# An antibody Fv against Campylobacter Cpp29

The site on Cpp29, a Campylobacter protein, posed a mixed chemical problem. Leucines and aromatic rings from its helices and strands lay among glutamates and asparagines, so a binder had to cover nonpolar surface while leaving the polar groups with partners or access to water.

The target sequence was: MLGTRIVLDEEKIIKEGVYCLKELYAYLDGVAKEAHMIKQDKFTYFCQGDENDLASLGIFTNNNVVFNEAITKNLKEWVWLKDNIPYLDVIEEAKKEKDGIWN

The starting Fv was: VH: EVQLVQSGAEVKKPGSSVKVSCKASGYFFSFQLIHWVRQAPGQGLEWIGEILPALEMANYNQKFKDRATLTVDKSTSTAYMELSSLRSEDTAVYYCARGLGKRGAPSALDIWGQGTLVTVSS VL: DIQMTQSPSSVSASVGDRVTITCKASQGIGNYLAWYQQKPGKSPKLLIYATNNRPSGVPSRFSDSGSGTDFTLTISSLQPEDFATYFCQQHRSSPVTFGGGTKVEIK

Predicted complex (target, then binder):
């Protein structure tokens, strides 16, 4: 079963006051819903366990979160999960790309 | 500019293998699906499979599962499709294409390579 | 596998005509349908996805309708550059499948 765990730096967000924490979580929940993923807890979304799982991870990650500065500048952790175990560090993978916004 | 640029045409004998390359540029390669589709002369389009480069995980059309292998080289942003045990019916133009990645169209194919003609003849 | 039955296989029409192409799925696919245009010797080009979502550069004369199993692509006023073959595609379920194509010929 594929999924993702994404943890925001809540202290930083609140202290800086640039973004509303509640709105950032609502955004992530909305992207997960659009990606046909199931929320498991505050930080964790699972794919449905069907043939669309790879597409679901793509929808959630690409064009919706990895290029959203409000999210990427305020991350503590972002991993993809396989069987609820970290399988890929999304932050480290994104840093390898020349065209990534993490430079 | 987003581009997928494929390797050149190939002529192969029955029983051999072919490996077609697809070099991606202008977008975040690791997190977006690459699909492979073929078109035999005068025929429609047939999906071979898809790969998510960051995971190097592929889904295959069952028709091709025993003969097709999808891989990537993340360091060069290049996807590969290898088809083994070639037959004359495998003569086709092979395309790579990028999945759009939106909920209403997760595997709508918004960017296509120029195509690679593979001819299988004795 | 979900079979996509596309009709007609070809159509002859004049510039300015309204052209409709139908695509029927063997089971429900929601709106997980895309339409492609392919000109001779070229790769396919995405025209429409998920009900009237046109990528940048696709003219507004192209529209689609339907959900579930029955879908229609409409060219409201055929132009000379619309001479091409058109394909539908479902991507609700693996394997992704395409319709057989409709060749649009200008009279």

Every structure and outcome here was computed, and none was measured in an assay. Numbering runs sequentially along each chain. Binder residues are marked heavy or light, and all others belong to the target.

At the start, heavy F28 and heavy F31 in CDR-H1 lay against the nonpolar surface around target V66 and A94. CDR-H2 covered target L54, W80 and Y87, CDR-H3 reached E34, and CDR-L3 met E51 and N52. Each mutant was made from, and compared with, the best design so far, called the parent sequence.

## Around the three heavy-chain loops

Heavy L52N with heavy R103N was predicted to be very harmful. The CDR-H2 leucine had rested on target L54 and W80, and the CDR-H3 arginine on E34. A polar amide is plausibly a poor substitute on that greasy patch, but the mutant could not be placed reliably, and the two effects could not be separated.

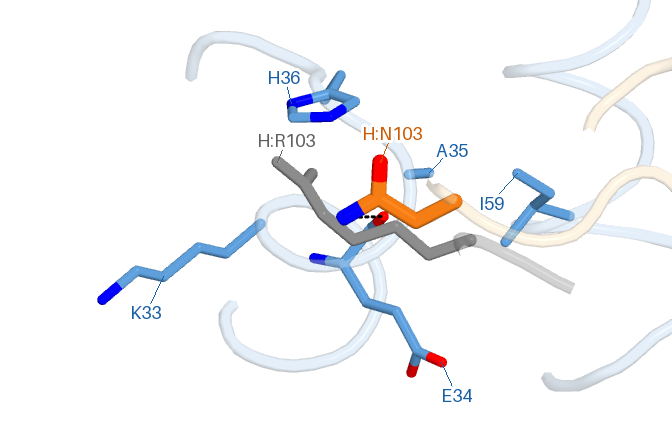
Heavy R103N is shown near target E34, H36 and I59, with the old side chain gray, the new one orange and target residues blue. Each close-up shows one of several predicted models, with close polar atoms joined by dashes; the text follows the consensus of the predictions, so the two can differ.

Heavy S30W, in CDR-H1, was also predicted to be very harmful. The serine had hydrogen-bonded to target E93 and E97, and no dependable pose emerged with tryptophan. A small hydroxyl probably fitted beside those carboxylates where an indole could not.

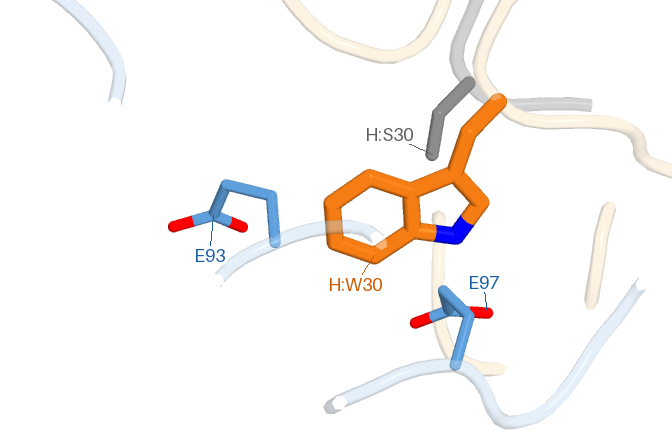
Heavy S30W is shown with target E93 and E97.

Heavy S107H, in CDR-H3, was predicted to be helpful and entered the parent sequence. The serine had made no consistent contact, whereas the longer histidine just reached target N52. Meanwhile, light S94 lost its backbone hydrogen bond to E51, so the contacts did not readily explain the gain.

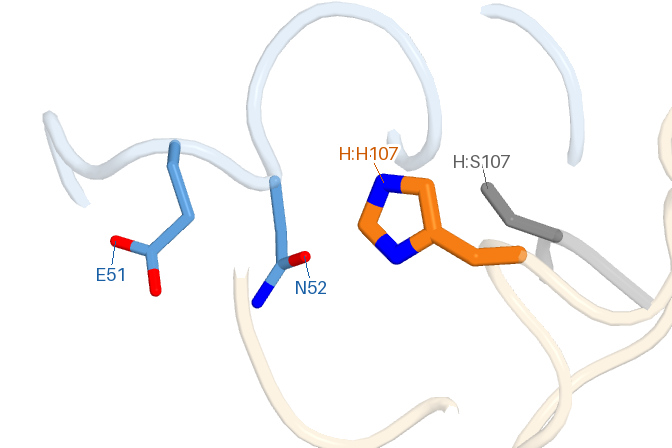
Heavy S107H is shown beside target E51 and N52.

## CDR-H2, CDR-H3 and their neighbours

The combination of heavy L52F, heavy L55V and heavy L100Q was predicted to be strongly harmful. In CDR-H2, the phenylalanine kept target L54 and W80 and added G58, while the valine kept W80 and Y87 and added L88. In CDR-H3, the glutamine gave up a glancing contact with N63, and elsewhere heavy S30 lost its hydrogen bond to E93. The reshaped side chains may have seated the loops less well despite their new neighbours.

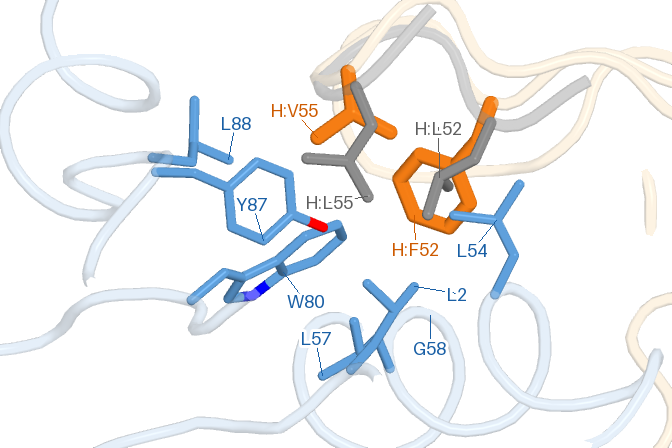
Heavy L55V and heavy L52F are shown among target L54, G58, W80, Y87 and L88.

A mutant carrying heavy F29R, heavy K102M and heavy R103N was predicted to be harmful. The new CDR-H1 arginine formed a salt bridge to target E97 in place of a backbone hydrogen bond, but the Fv shifted. The methionine brushed the surface around V66 and V90, where the lysine had grazed I59, and heavy 103 moved from E34 to F67. Heavy F28 lost V66, F67 and A94, a loss that may have outweighed the new charge pair.

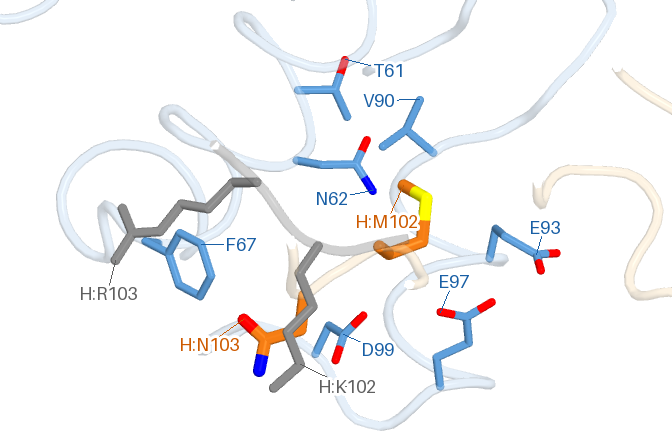
Heavy R103N and heavy K102M are shown near target T61, F67, V90 and E97, with the old binder laid onto the new pose.

Pairing heavy L52Y with light S94R was predicted to be very harmful. The leucine had packed against target L54 and W80, and the CDR-L3 serine against E51. Arginine might seem a natural partner for that glutamate, but there was no trustworthy pose in which to check. Tyrosine's bulk and hydroxyl may have suited the leucine's site poorly, although either mutation could have been responsible.

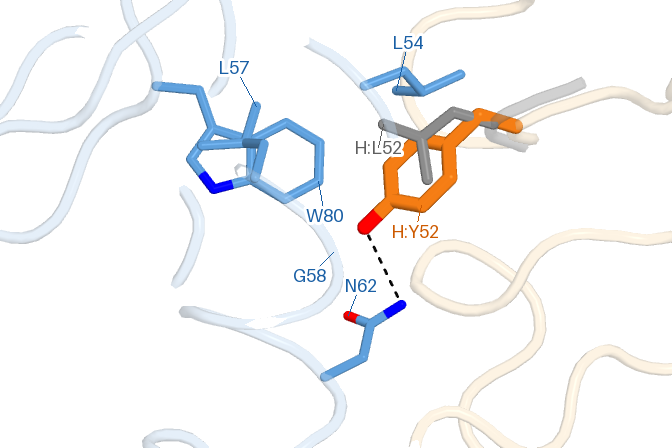
Heavy L52Y is shown with target L54, L57, G58 and W80.

Within CDR-H3, heavy R103Y plus heavy H107N was predicted to be harmful. Tyrosine stayed against target E34 without the salt bridge that arginine made in the parent sequence, and asparagine skimmed A55 instead of N52. Which change mattered was unresolved.

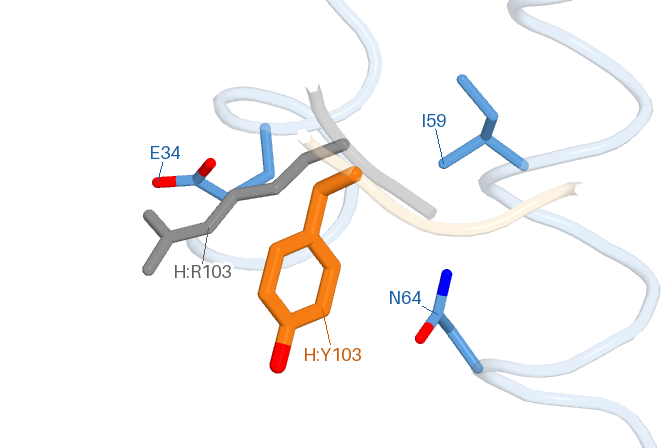
Heavy R103Y is shown with target E34, I59 and N64.

## CDR-H1 against the helices

Heavy F29H together with heavy F31I was predicted to be severely harmful. Heavy F31 had nestled among target T61, V66, W80, V90, E93 and A94, while the smaller isoleucine reached only N62, W80 and E93. The histidine grazed E93 and K96 and lacked the old backbone bond to E97. As the Fv moved, heavy Y27 and heavy E50 found new contacts, but heavy F28 came away from V66, F67 and A94, suggesting a general loss of nonpolar packing along the loop.

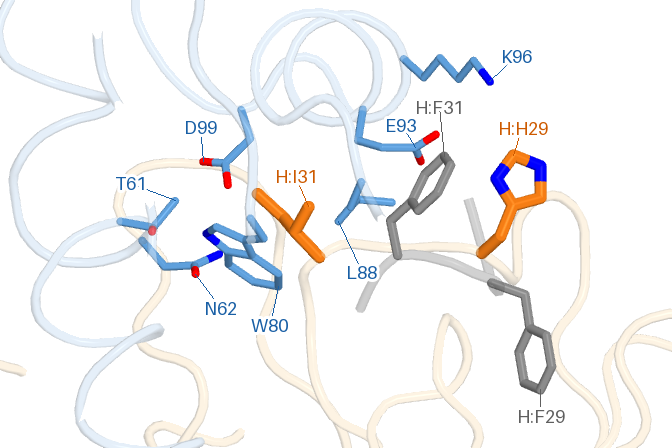
Heavy F31I and heavy F29H are shown near target N62, W80, E93 and K96, with the old binder laid onto the new pose.

Heavy F28N with heavy M57I was predicted to be harmful. Asparagine kept target E97 and hydrogen-bonded to D99, but surrendered the ring's contacts with V66, F67, A94 and K98. In CDR-H2, isoleucine retained L54 and lost K82 and Y87. Small gains by heavy S30 and heavy L55 apparently did not repay the lost packing.

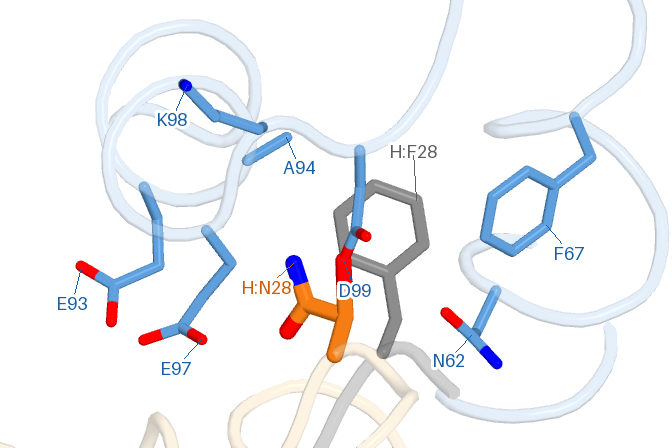
Heavy F28N is shown with target F67, A94, E97 and D99.

On its own, heavy L33W was predicted to be very harmful. The leucine had sat against target L54 and A55, and the mutant had no credible placement. Close against a helix, there was probably too little room for an indole.

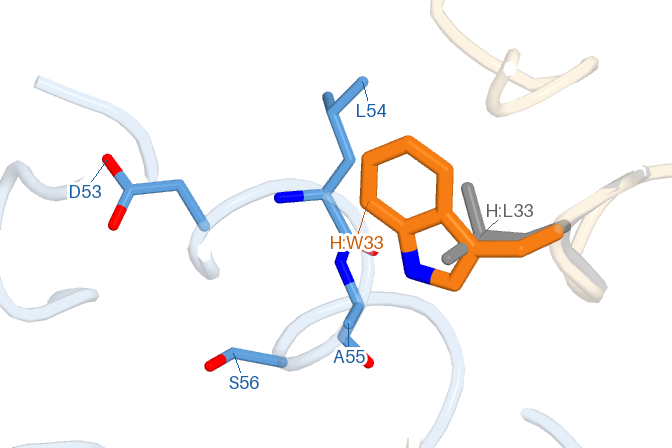
Heavy L33W is shown near target L54 and A55, with the mutant laid onto the earlier design's pose.

Heavy F31S was likewise predicted to be very harmful. Of the ring's partners, serine kept only target W80. The losses spread: heavy F28 slid from F67 toward E93 and D99, heavy Q32 lost its hydrogen bond to N62, and the framework residue heavy K74 lost its salt bridge to E93. The phenylalanine therefore seemed both to fill a hydrophobic hollow and to position its neighbours.

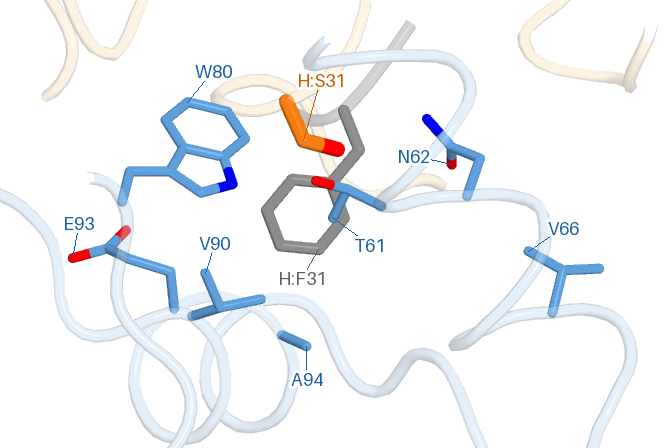
Heavy F31S is shown among target T61, V66, W80, V90 and A94.

## CDR-H1 and the CDR3 loops

Heavy Q32S with heavy R103P was predicted to be helpful, and both passed into the parent sequence. Serine preserved the hydrogen bond to target N62 with a shorter side chain. Proline gave up the salt bridge to E34 but still lay against that residue and added I59, so the charge pair was dispensable here. Having fewer flexible bonds to order on binding may have helped, though neither mutation was tested alone.

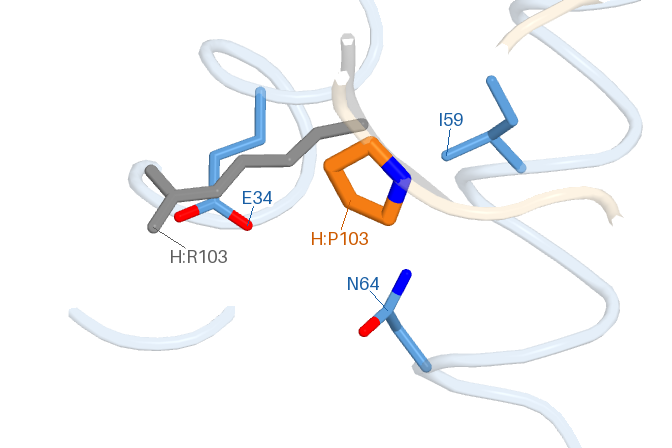
Heavy R103P is shown with target E34, I59 and N64.

The mutant with heavy L33F and light S94A was predicted to be very harmful. The old side chains had touched target L54 and A55, and E51, respectively, and the new ones could not be located with confidence. Crowding by a ring at heavy 33 would agree with the tryptophan result, although the light-chain mutation may have contributed.

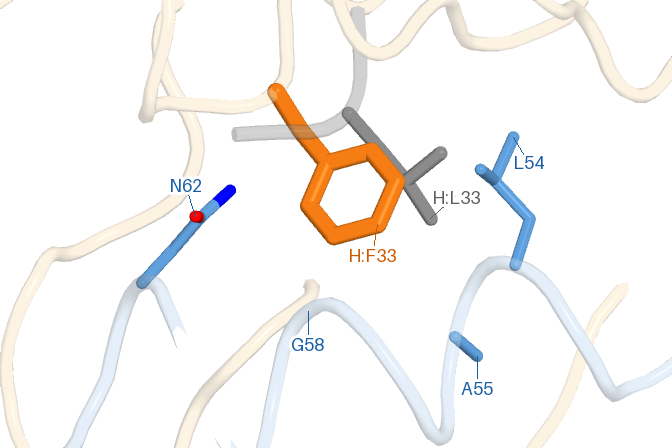
Heavy L33F is shown with target L54, A55, G58 and N62.

Heavy F28Y was predicted to be harmless but no improvement, and was not kept. The ring still covered target V66, F67 and E97, and the tyrosine added hydrogen bonds to W102 and the backbone of I101. Those bonds may only have repaid the cost of taking a hydroxyl out of water.

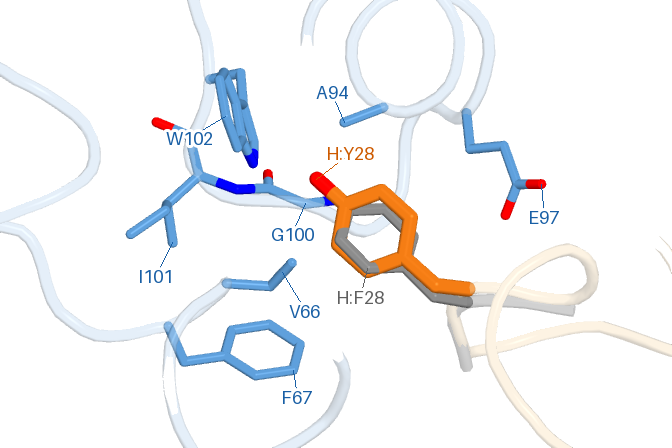
Heavy F28Y is shown with target V66, F67, I101 and W102.

Together, heavy A54G, heavy P106L and light S94V were predicted to be helpful, and all were carried forward. In CDR-H3, leucine packed against target N52, where proline had only skimmed A55 and I59. Valine maintained the contact with E51, and light Y32 gained a hydrogen bond to H36. In CDR-H2, glycine loosened the contact with W80, and heavy M57 lost K82 and Y87. A closer fit around N52 and H36 may have outweighed these losses, but no single mutation could be credited.

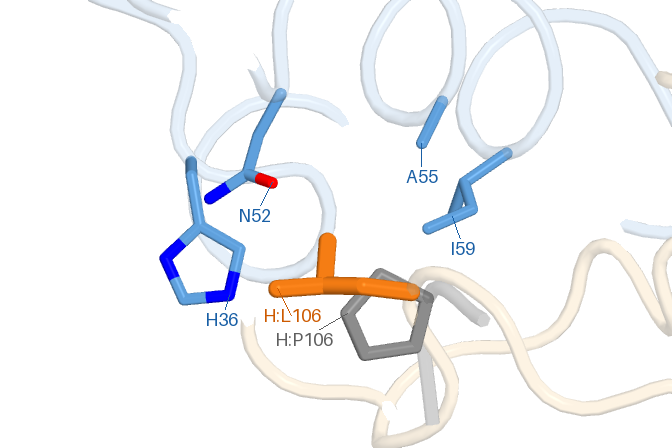
Heavy P106L is shown with target H36, N52, A55 and I59.

In this new parent sequence, heavy F28Y was again predicted to be harmless, with no clear gain, and phenylalanine stayed. Tyrosine retained target V66, F67, A94, E97 and K98, lost I101, and this time made no hydrogen bonds. The shared ring appeared to be what counted.

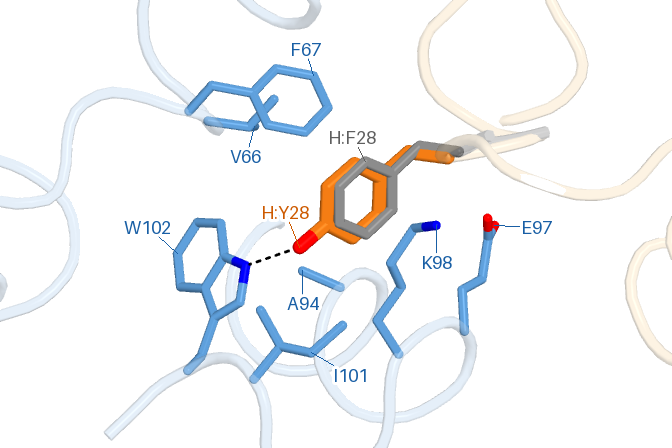
Heavy F28Y is shown with target V66, F67, A94, E97 and K98.

## The whole interface

The best design carried heavy Q32S, A54G, R103P, P106L and S107H, plus light S94V. It was predicted to be far better than the start, and its interface was modelled with confidence.

Its sequence was: VH: EVQLVQSGAEVKKPGSSVKVSCKASGYFFSFSLIHWVRQAPGQGLEWIGEILPGLEMANYNQKFKDRATLTVDKSTSTAYMELSSLRSEDTAVYYCARGLGKPGALHALDIWGQGTLVTVSS VL: DIQMTQSPSSVSASVGDRVTITCKASQGIGNYLAWYQQKPGKSPKLLIYATNNRPSGVPSRFSDSGSGTDFTLTISSLQPEDFATYFCQQHRSVPVTFGGGTKVEIK

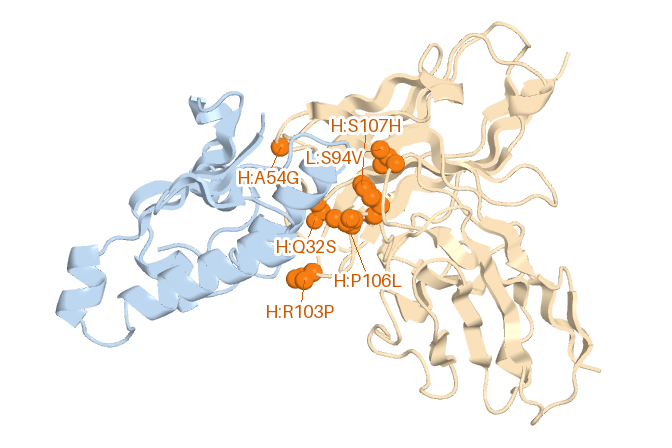
The final complex is shown with the target pale blue, the binder pale orange and the side chains that differ from the start as orange spheres.

The predictions favored an interface anchored by CDR-H1, with phenylalanine at heavy 31 among target V66, W80 and V90, and phenylalanine or tyrosine at heavy 28 over V66 and F67. Small hydrogen-bonding side chains suited the positions alongside, with heavy S30 facing E93 and E97 and heavy S32 facing N62. Leucines at heavy 33, 52 and 55 covered the patch formed by target L54, W80 and Y87, although the latter two positions were changed only in combinations.

Around that core, the predictions favored histidine at heavy 107, which ended up hydrogen-bonded to target N52. As parts of combined changes, they also favored nonpolar side chains at the rim: heavy P103 against E34 and I59, heavy L106 against N52, and light V94 against E51. They argued against shrinking heavy 31, against bulky rings at heavy 30 or 33 and, less certainly, against removing the ring at heavy 28 or putting a polar or aromatic side chain at heavy 52.